The target is a UspA domain-containing protein from Betaproteobacteria.

Target sequence: MQNLRSILVHMDSSSHAARRIEVARQVAECFGADATVQYAVLPAELRVTASLEGGGQAIATMRELDAERRAKALRIFESHAAASPRLSWGDSLRDAHCGLAQRALYADLLILGQRDPDDEAGGDVPADMVQTLLVTTGKPALVLPYASPVGHGQPPGTTVLLAWKETREAARAVAAALPWLARARQVHVVSYGDDARPGLDRIAQYLGRHGITAAVHAAGAERGDIGQNLLSRAADLGVDLLVMGCYGHNRLREFVLGGMSRTVLQSMTVPVLMVH

Starting minibinder sequence: GDDDNPVELYAIWLFQHLKKNFKKYLKYVRKQLKSGDMSEEEREKFKKEALRILEVVEEFLESVLDNVTDEEIRKEVEEVLEEVREVIELLQQ

The predicted pose of the binder on its target:
């Protein structure tokens, strides 16, 4: 069973950051882990190079706003950390996220936030940061939806859905999930495609060796978006944690997700544990 | 393998994500320096702001070189970095 002792939590200026820290606290306490909250945004000077031509930006004003946003993020962290010795605030990064990937090497789990395209406060983070961290680091990541329901004071993972494919990514995701599955009240496994049953039987047997009894679901070859079907199934089953492989590849030094992984990251409504 | 170095891969991604913006900004700065449309006061303010921005861009590109061993990418980063340094020099005149 994979030990969960070191958590790296991405913090930014997003209006969703408080919830992310609260989930991180719950996860850390639940598993006896330590969580480092790492503030990481692009500095104003790098963001302003994307400015429209025809006029300078007031860089001093942007830098002042960035400082206020970081200070607000720190205050949010301090309000949640006051009662939890398991949370710490990570040292500042110098190099516009290059250090974030280095810090991730020393974590068992990343906690990341789904991009909210309508959150103006979140524009200081690259749009595809989540998928890039997943693909480049290969670390398990708990990705939190930005439109999350009100929590009930406990970490996700009461009812878990595993999306199973016979792939390295899915196998790594299941291995990372074992601590979560051991605590779950209900575990479901789904596979898509014409011949899903043999793989489902094999993964169910593997989970059984870990003392986990899973309900298996052989979904056929679905027309349309398998990712949307997966999310609909999670909702129908009352799932509060989805576990899946993150399927992506490097194309011309640009990281591209497969369709199911992309759909889930775009449309998720529950926490998703993903591994590349 | 070298292809599996997460820090290098992330640095490459970030550089590729930003490099087009850097190139556009450098072109913009050069255009503004050639223009006769700014007062002396406006020109000095512009130079100060551009210099600050480009110094941070320079520092970022140096950080990328610290993390990247791929020769083709290093050459590409060095080309952008050299152009950044040329414009910094112009701004300091």
């Amino acid at each position: 069973m994979q030990n969960l002792r070191s958590i790296l939590v991405h913090m930014d200026s997003s209006s969703h950051a408080a919830r992310r820290i609260e989930v991180a606290r719950q996860v850390a306490e639940c598993f006896g882990a330590d969580a480092t909250v790492q503030y990481a945004v692009l500095p104003a000077e790098l963001r302003v190079t994307a400015s429209l031509e025809g006029g300078g930006q007031a860089i001093a004003t942007m830098r002042e706003l960035d400082a206020e946003r970081r200070a607000k993020a720190l205050r949010i962290f301090e309000s949640h950390a006051a009662a939890s010795p398991r949370l710490s605030w990570g040292d500042s990064l110098r190099d516009a996220h290059c250090g974030l990937a280095q810090r991730a090497l020393y974590a068992d789990l990343l906690i990341l936030g789904q991009r909210d395209p309508d959150d103006e406060a979140g524009g200081d983070v690259p749009a595809d940061m989540v998928q890039t961290l997943l693909v480049t680091t290969g670390k398990p990541a708990l990705v939190l939806p930005y439109a999350s329901p009100v929590g009930h004071g406990q970490p996700p993972g009461t009812t878990v859905l595993l999306a199973w494919k016979e792939t390295r990514e899915a196998a790594r995701a299941v291995a990372a999930a074992l601590p979560w599955l051991a605590r779950a009240r209900q575990v479901h496994v789904v596979s898509y495609g014409d011949d899903a049953r043999p793989g489902l039987d094999r993964i169910a047997q593997y989970l059984g060796r870990h003392g986990i009894t899973a309900a298996v679901h052989a979904a056929g070859a679905e027309r349309g978006d398998i990712g949307q079907n997966l999310l609909s199934r999670a909702a129908d089953l009352g799932v509060d944690l989805l576990v899946m492989g993150c399927y992506g590849h490097n194309r011309l030094r640009e990281f591209v997700l497969g369709g199911m992984s992309r759909t889930v990251l775009q449309s998720m409504t529950v926490p998703v544990l993903m591994v590349h | 393998g070298d292809d599996d170095n997460p820090v290098e891969l992330y640095a490459i991604w970030l550089f590729q994500h930003l490099k087009k913006n850097f190139k556009k900004y450098l072109k913009y700065v050069r255009k503004q320096l050639k223009s006769g449309d700014m007062s002396e006061e406006e020109r000095e303010k512009f130079k100060k702001e551009a210099l600050r921005i480009l110094e941070v861009v320079e520092e970022f590109l140096e950080s990328v070189l610290d993390n990247v061993t791929d020769e083709e990418i290093r050459k590409e980063v060095e080309e952008v970095l050299e152009e950044v340094r040329e414009v910094i020099e112009l701004l300091q005149q």

All structures and binding effects described here are computed, and however plausible, none has been measured.

The first variant, V7M/Y10E/A11D, alters the binder's first helix. V7 rests against the target's Q102 and A11 grazes C98, while Y10 hydrogen-bonds to the target's H97 and lies against A101, T132 and L133. Predicted binding is weaker than for the starting design. M7 adds contact with A101, and D11 only brushes H97. E10 hydrogen-bonds to the backbone of the target's L100 and A101 but leaves H97, T132 and L133, so a charged side chain probably substitutes poorly for the ring.

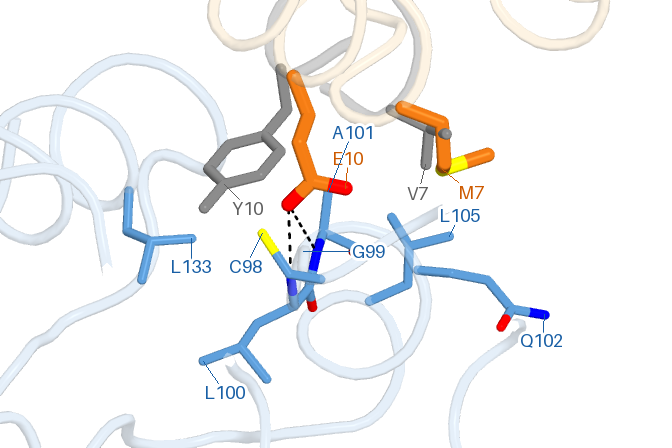
Y10E and V7M near the target's L100, A101 and Q102, with old side chains gray, new ones orange and target residues blue. Throughout, dashed lines are the polar contacts of just the one model drawn; only those that persist from model to model count as bonds in the text.

Y10F/F22N/Y28F removes the hydroxyl from Y10, replaces F22, which leans on the target's L46 and T49, and changes Y28, which has no steady contact. The combination is predicted to be harmful. F10 keeps the ring's packing and adds the target's M129, though the hydrogen bond goes, and F28 skims the target's L52. N22 scarcely reaches T49, and uncovering the hydrophobic L46 may be the main cost.

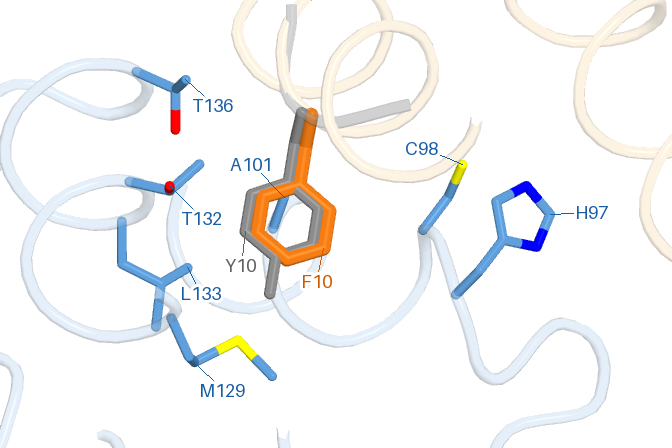
Y10F among the target's H97, A101, M129 and L133.

In W13L/S63I, the outgoing tryptophan spans the target's P126, D128, M129, T132 and F255, hydrogen-bonding to D128 and T132. S63, on the second helix, hydrogen-bonds to the target's D95. The pair is predicted to destabilize the complex. L13 touches T132, E254 and F255, and I63 hardly meets D95. Neither side chain can hydrogen-bond, and leucine seems too small to cover the tryptophan's site.

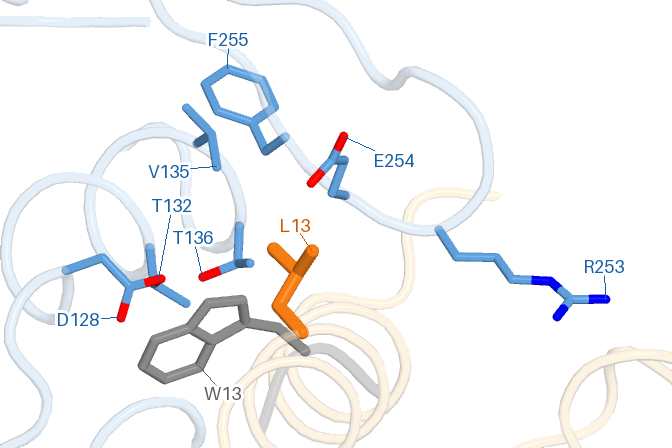
W13L beside the target's D128, T132 and F255.

P6L/N21R/E72D changes P6, seated against the target's L105, T136 and T137, and N21, which touches T49 and A50. E72 has no lasting contact. Predicted binding is much weaker. L6 loses L105, R21 loses A50, and D72 only grazes the target's R253. The binder's F22 also slips off T49, suggesting that larger side chains at 6 or 21 unsettle the helix.

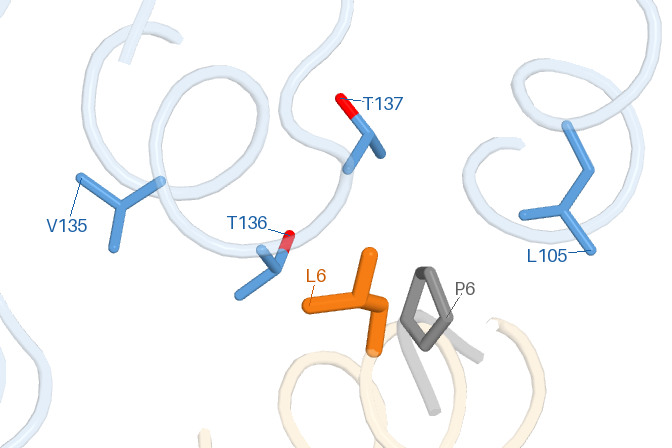
P6L near the target's L105, T136 and T137.

V7L/L18E enlarges the valine beside the target's Q102 and places a charge where L18 lightly touches L42 and L46. This variant is predicted to be very harmful. L7 gains the target's L105 and E18 stays in faint contact, but the binder's Y10 loses its hydrogen bond and H17 leaves the target's P126. A carboxylate beside two leucines is a plausible cause, since burying it means shedding water.

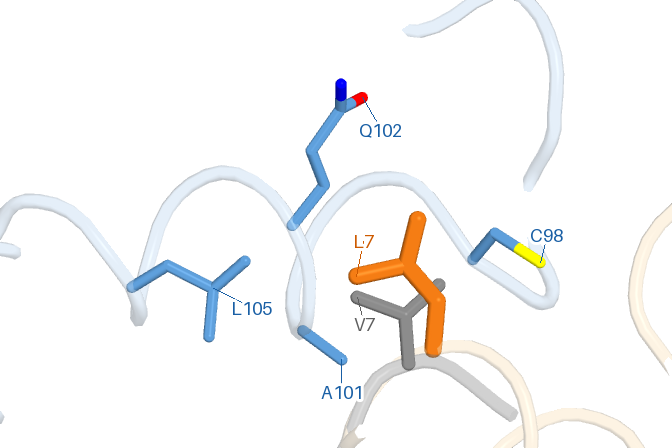
V7L next to the target's Q102 and L105.

On the second helix, V56L/F60L replaces two residues that contact the target's L46, with V56 also touching E45. The mutations are predicted to destabilize the complex strongly. L56 retains only E45, and L60 makes little contact with L46. The binder's E49 gains a salt bridge to the target's R63, but this apparently cannot offset looser packing around L46 and the loss of Y10's hydrogen bond.

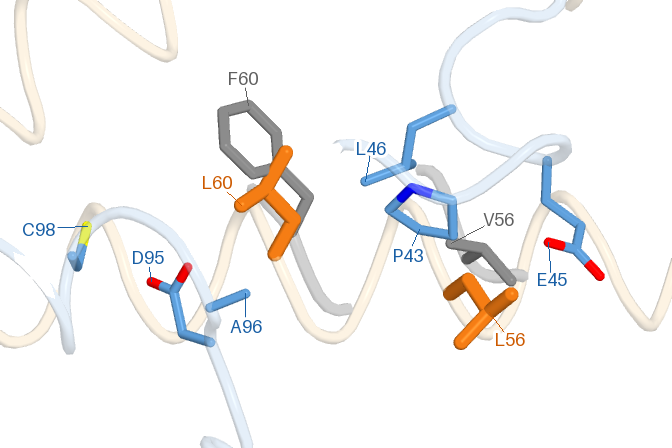
V56L and F60L around the target's E45 and L46.

R52I/V56K/S63N acts on the same helix. The binder's R52 lies against the target's R63, a like charge, while V56 touches E45 and L46 and S63 hydrogen-bonds to D95. Predicted binding is stronger, and this variant becomes the running best. I52 packs against the target's I59 and R63, K56 spans P43, E45 and L46, and N63 touches D95 without the hydrogen bond. Relief of repulsion probably helps, as may a lysine near the acidic E45, although no salt bridge appears and no mutation is tested alone.

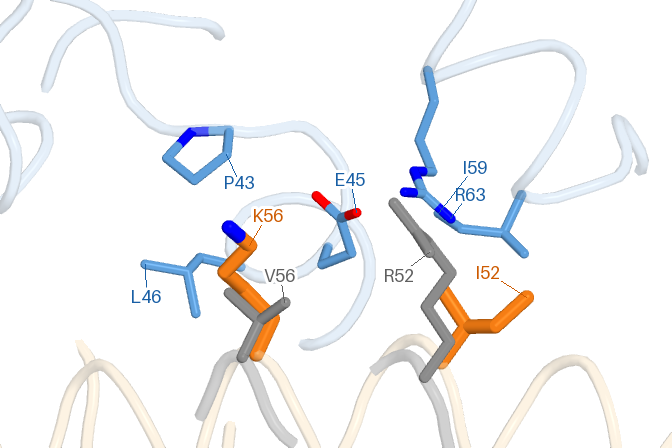
V56K and R52I with the target's P43, E45, L46, I59 and R63.

Built on this new design, N21Q/I53Y/N67H changes residues touching the target's T49 and A50 (N21), V48 and I59 (I53) and, faintly, D95 (N67). It is predicted to be highly harmful. Q21 hydrogen-bonds to the backbone of the target's L46, and H67 meets C98. Y53 trades V48 for E45, and the binder's F22 loses T49. The added bulk may spoil the fit despite the new contacts.

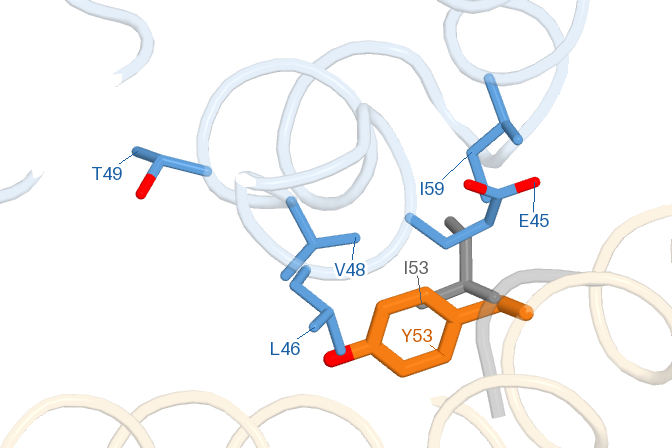
I53Y near the target's E45, V48 and I59.

Y10F/N21D/T69E again removes the hydroxyl from Y10, beside the target's H97, and makes N21 acidic next to T49 and A50. T69, in a loop, has no steady contact. The set is predicted to be harmless but brings no gain, so it is not kept. F10 holds most of the tyrosine's packing, D21 keeps the asparagine's contacts, and E69 stays clear. The ring at position 10 therefore seems to matter more than its hydrogen bond.

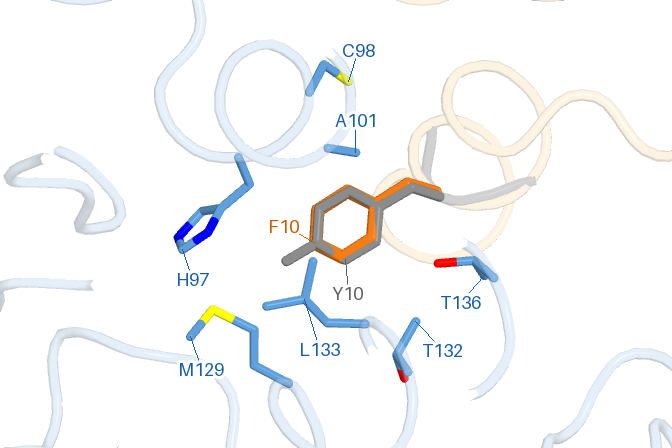
Y10F beside the target's H97, A101, T132 and L133.

N21Y/Y25L/I52Q replaces N21 at the target's T49 and A50, Y25 at its T49 and L52, and I52 at its I59 and R63. Predicted binding falls far below that of the running best. Y21 finds no steady partner, L25 keeps only the target's L52, and Q52 just brushes R63. Both helices lose packing, which probably explains the drop.

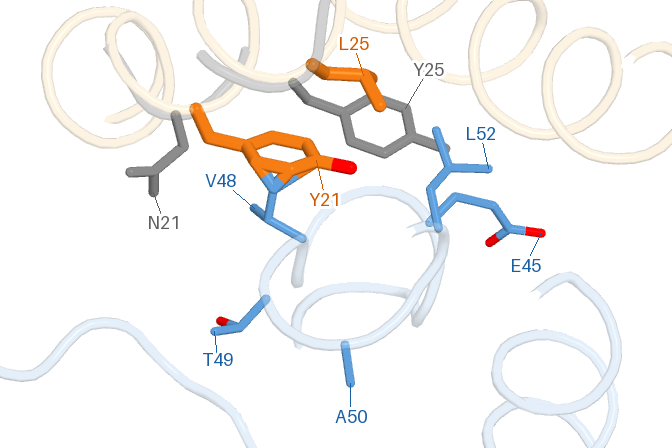
N21Y and Y25L near the target's T49, A50 and L52.

I53V/K56H shortens the isoleucine lying on the target's V48 and I59 and replaces the lysine that spans P43, E45 and L46. This is predicted to destabilize the complex. V53 keeps both partners, whereas H56 retains only E45. Histidine, shorter and mostly uncharged, is the likelier cause, though the smaller valine may contribute.

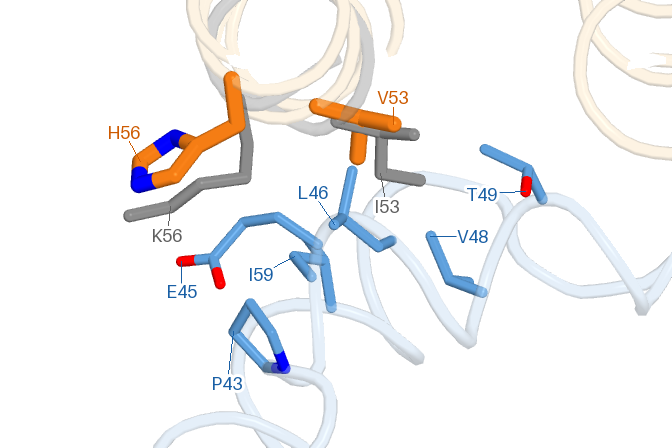
I53V and K56H facing the target's E45, L46, V48 and I59.

V7I/Y10F/I53K alters V7 at the target's Q102, Y10 at H97 and its neighbors, and I53 at V48 and I59. Predicted binding weakens sharply. I7 keeps Q102 and F10 remains well packed, but K53 loses V48, and the binder's N21 and F22 come away from T49. Because Y10F was tolerated in one earlier variant, suspicion falls mainly on placing a charge at a hydrophobic patch.

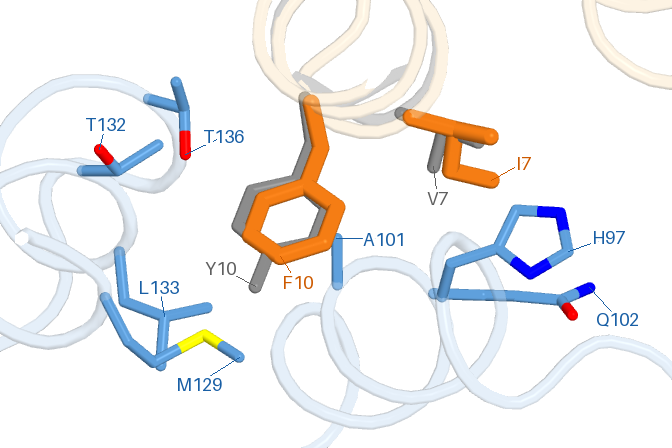
Y10F and V7I near the target's H97, A101, Q102 and L133.

N21G/E49D trims two side chains: N21, against the target's T49 and A50, and E49, against its A58 and I59. The pair is predicted to be helpful and is carried forward as the running best. G21 barely meets the target and D49 keeps only I59, while the binder's I53 regains E45. The contacts do not readily explain the gain, though removing bulk at 21 may ease crowding.

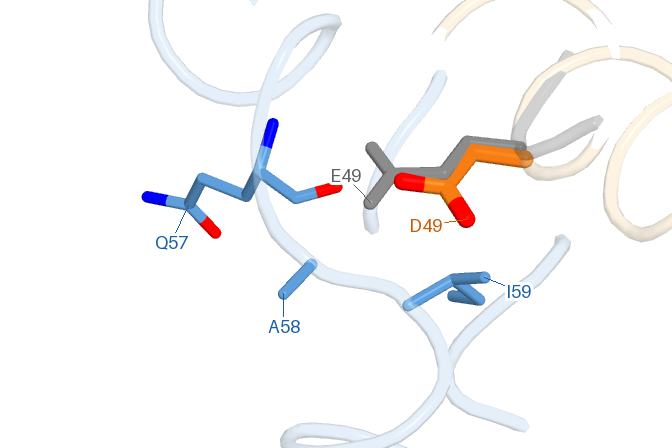
E49D beside the target's Q57, A58 and I59.

R43L/N67Y mutates two binder residues that have no steady target contact in this design. Predicted binding is essentially unchanged, and neither mutation is retained. L43 stays out of the interface, while Y67 hydrogen-bonds to the target's D95 and touches C98. New contacts at this edge seem to add little.

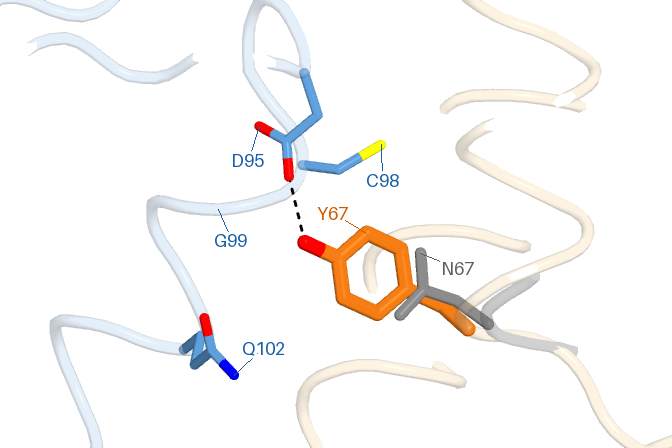
N67Y near the target's D95 and C98.

G21N/K56V restores two starting residues, replacing the glycine that skims the target's T49 and A50 and the lysine on E45 and L46. The reversal is predicted to be harmful. N21 packs against T49 and A50 again and V56 keeps the lysine's partners, but the binder's W13 loses its hydrogen bond to D128. This suggests that G21, K56 or both contributed to the earlier gains.

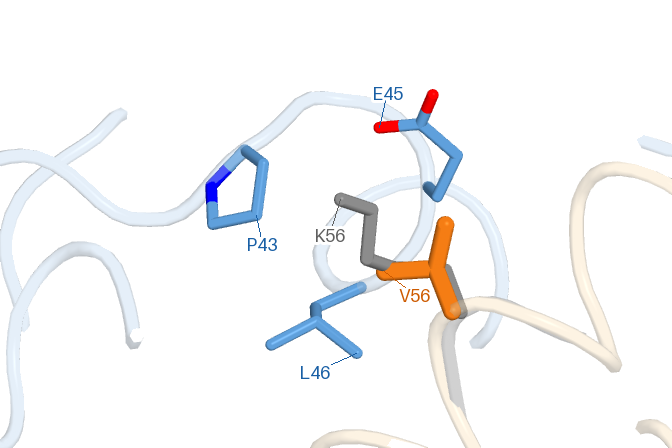
K56V beside the target's P43, E45 and L46.

L14S/K24L changes L14, which lies against the target's L42 and H97, and K24, which touches the target's L52. Predicted binding is weaker than for the running best. S14 keeps H97 but loses L42, and L24 makes no steady contact. Both shorter side chains give up contact with a leucine, a likely source of the loss.

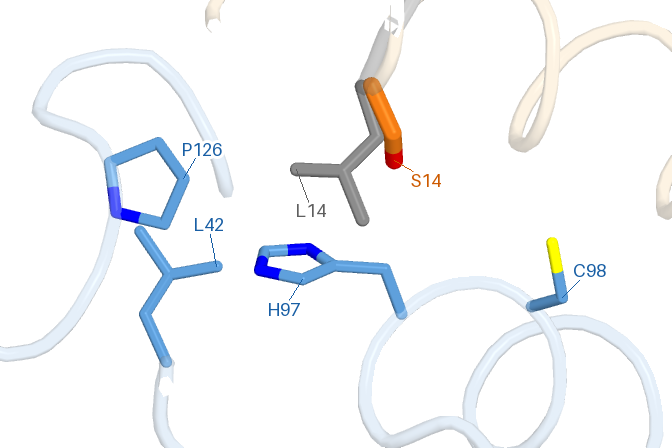
L14S near the target's L42 and H97.

The best design overall carries N21G/E49D/R52I/V56K/S63N. Its interface is modelled with confidence, and its predicted binding is stronger than that of the starting design.

Final sequence: GDDDNPVELYAIWLFQHLKKGFKKYLKYVRKQLKSGDMSEEEREKFKKDALIILEKVEEFLENVLDNVTDEEIRKEVEEVLEEVREVIELLQQ

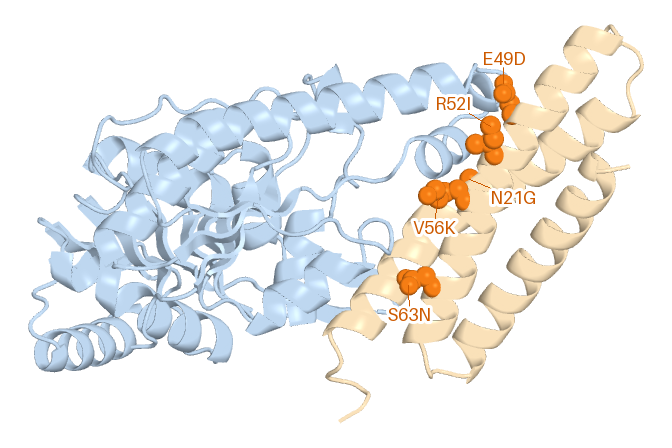
The final complex, with the target pale blue, the binder pale orange and side chains that differ from the start as orange spheres.

The predictions favor a binder that covers this target's hydrophobic patches with well-fitted side chains, although every lesson is inferred from combined mutations. On the first helix, they favor tyrosine or phenylalanine at 10, against the target's H97, A101 and L133, and tryptophan at 13, hydrogen-bonded to D128 and T132. The binder's compact P6 and V7 are best kept, as are L14 and L18 by the target's L42, and F22 and Y25 by its T49. Position 21 does best small, with glycine in the best design.

On the second helix, the predictions favor isoleucines at 52 and 53 against the target's I59, lysine at 56 along E45 and L46, and phenylalanine at 60 on L46. The binder's D49 and N63 accompany the gains, and its D70 retains a salt bridge to the target's R253. The changes to avoid are charges at 10, 18 or 53, a positive residue facing the target's R63, bulk at 21, and small or nonaromatic replacements for the aromatic residues that carry the interface.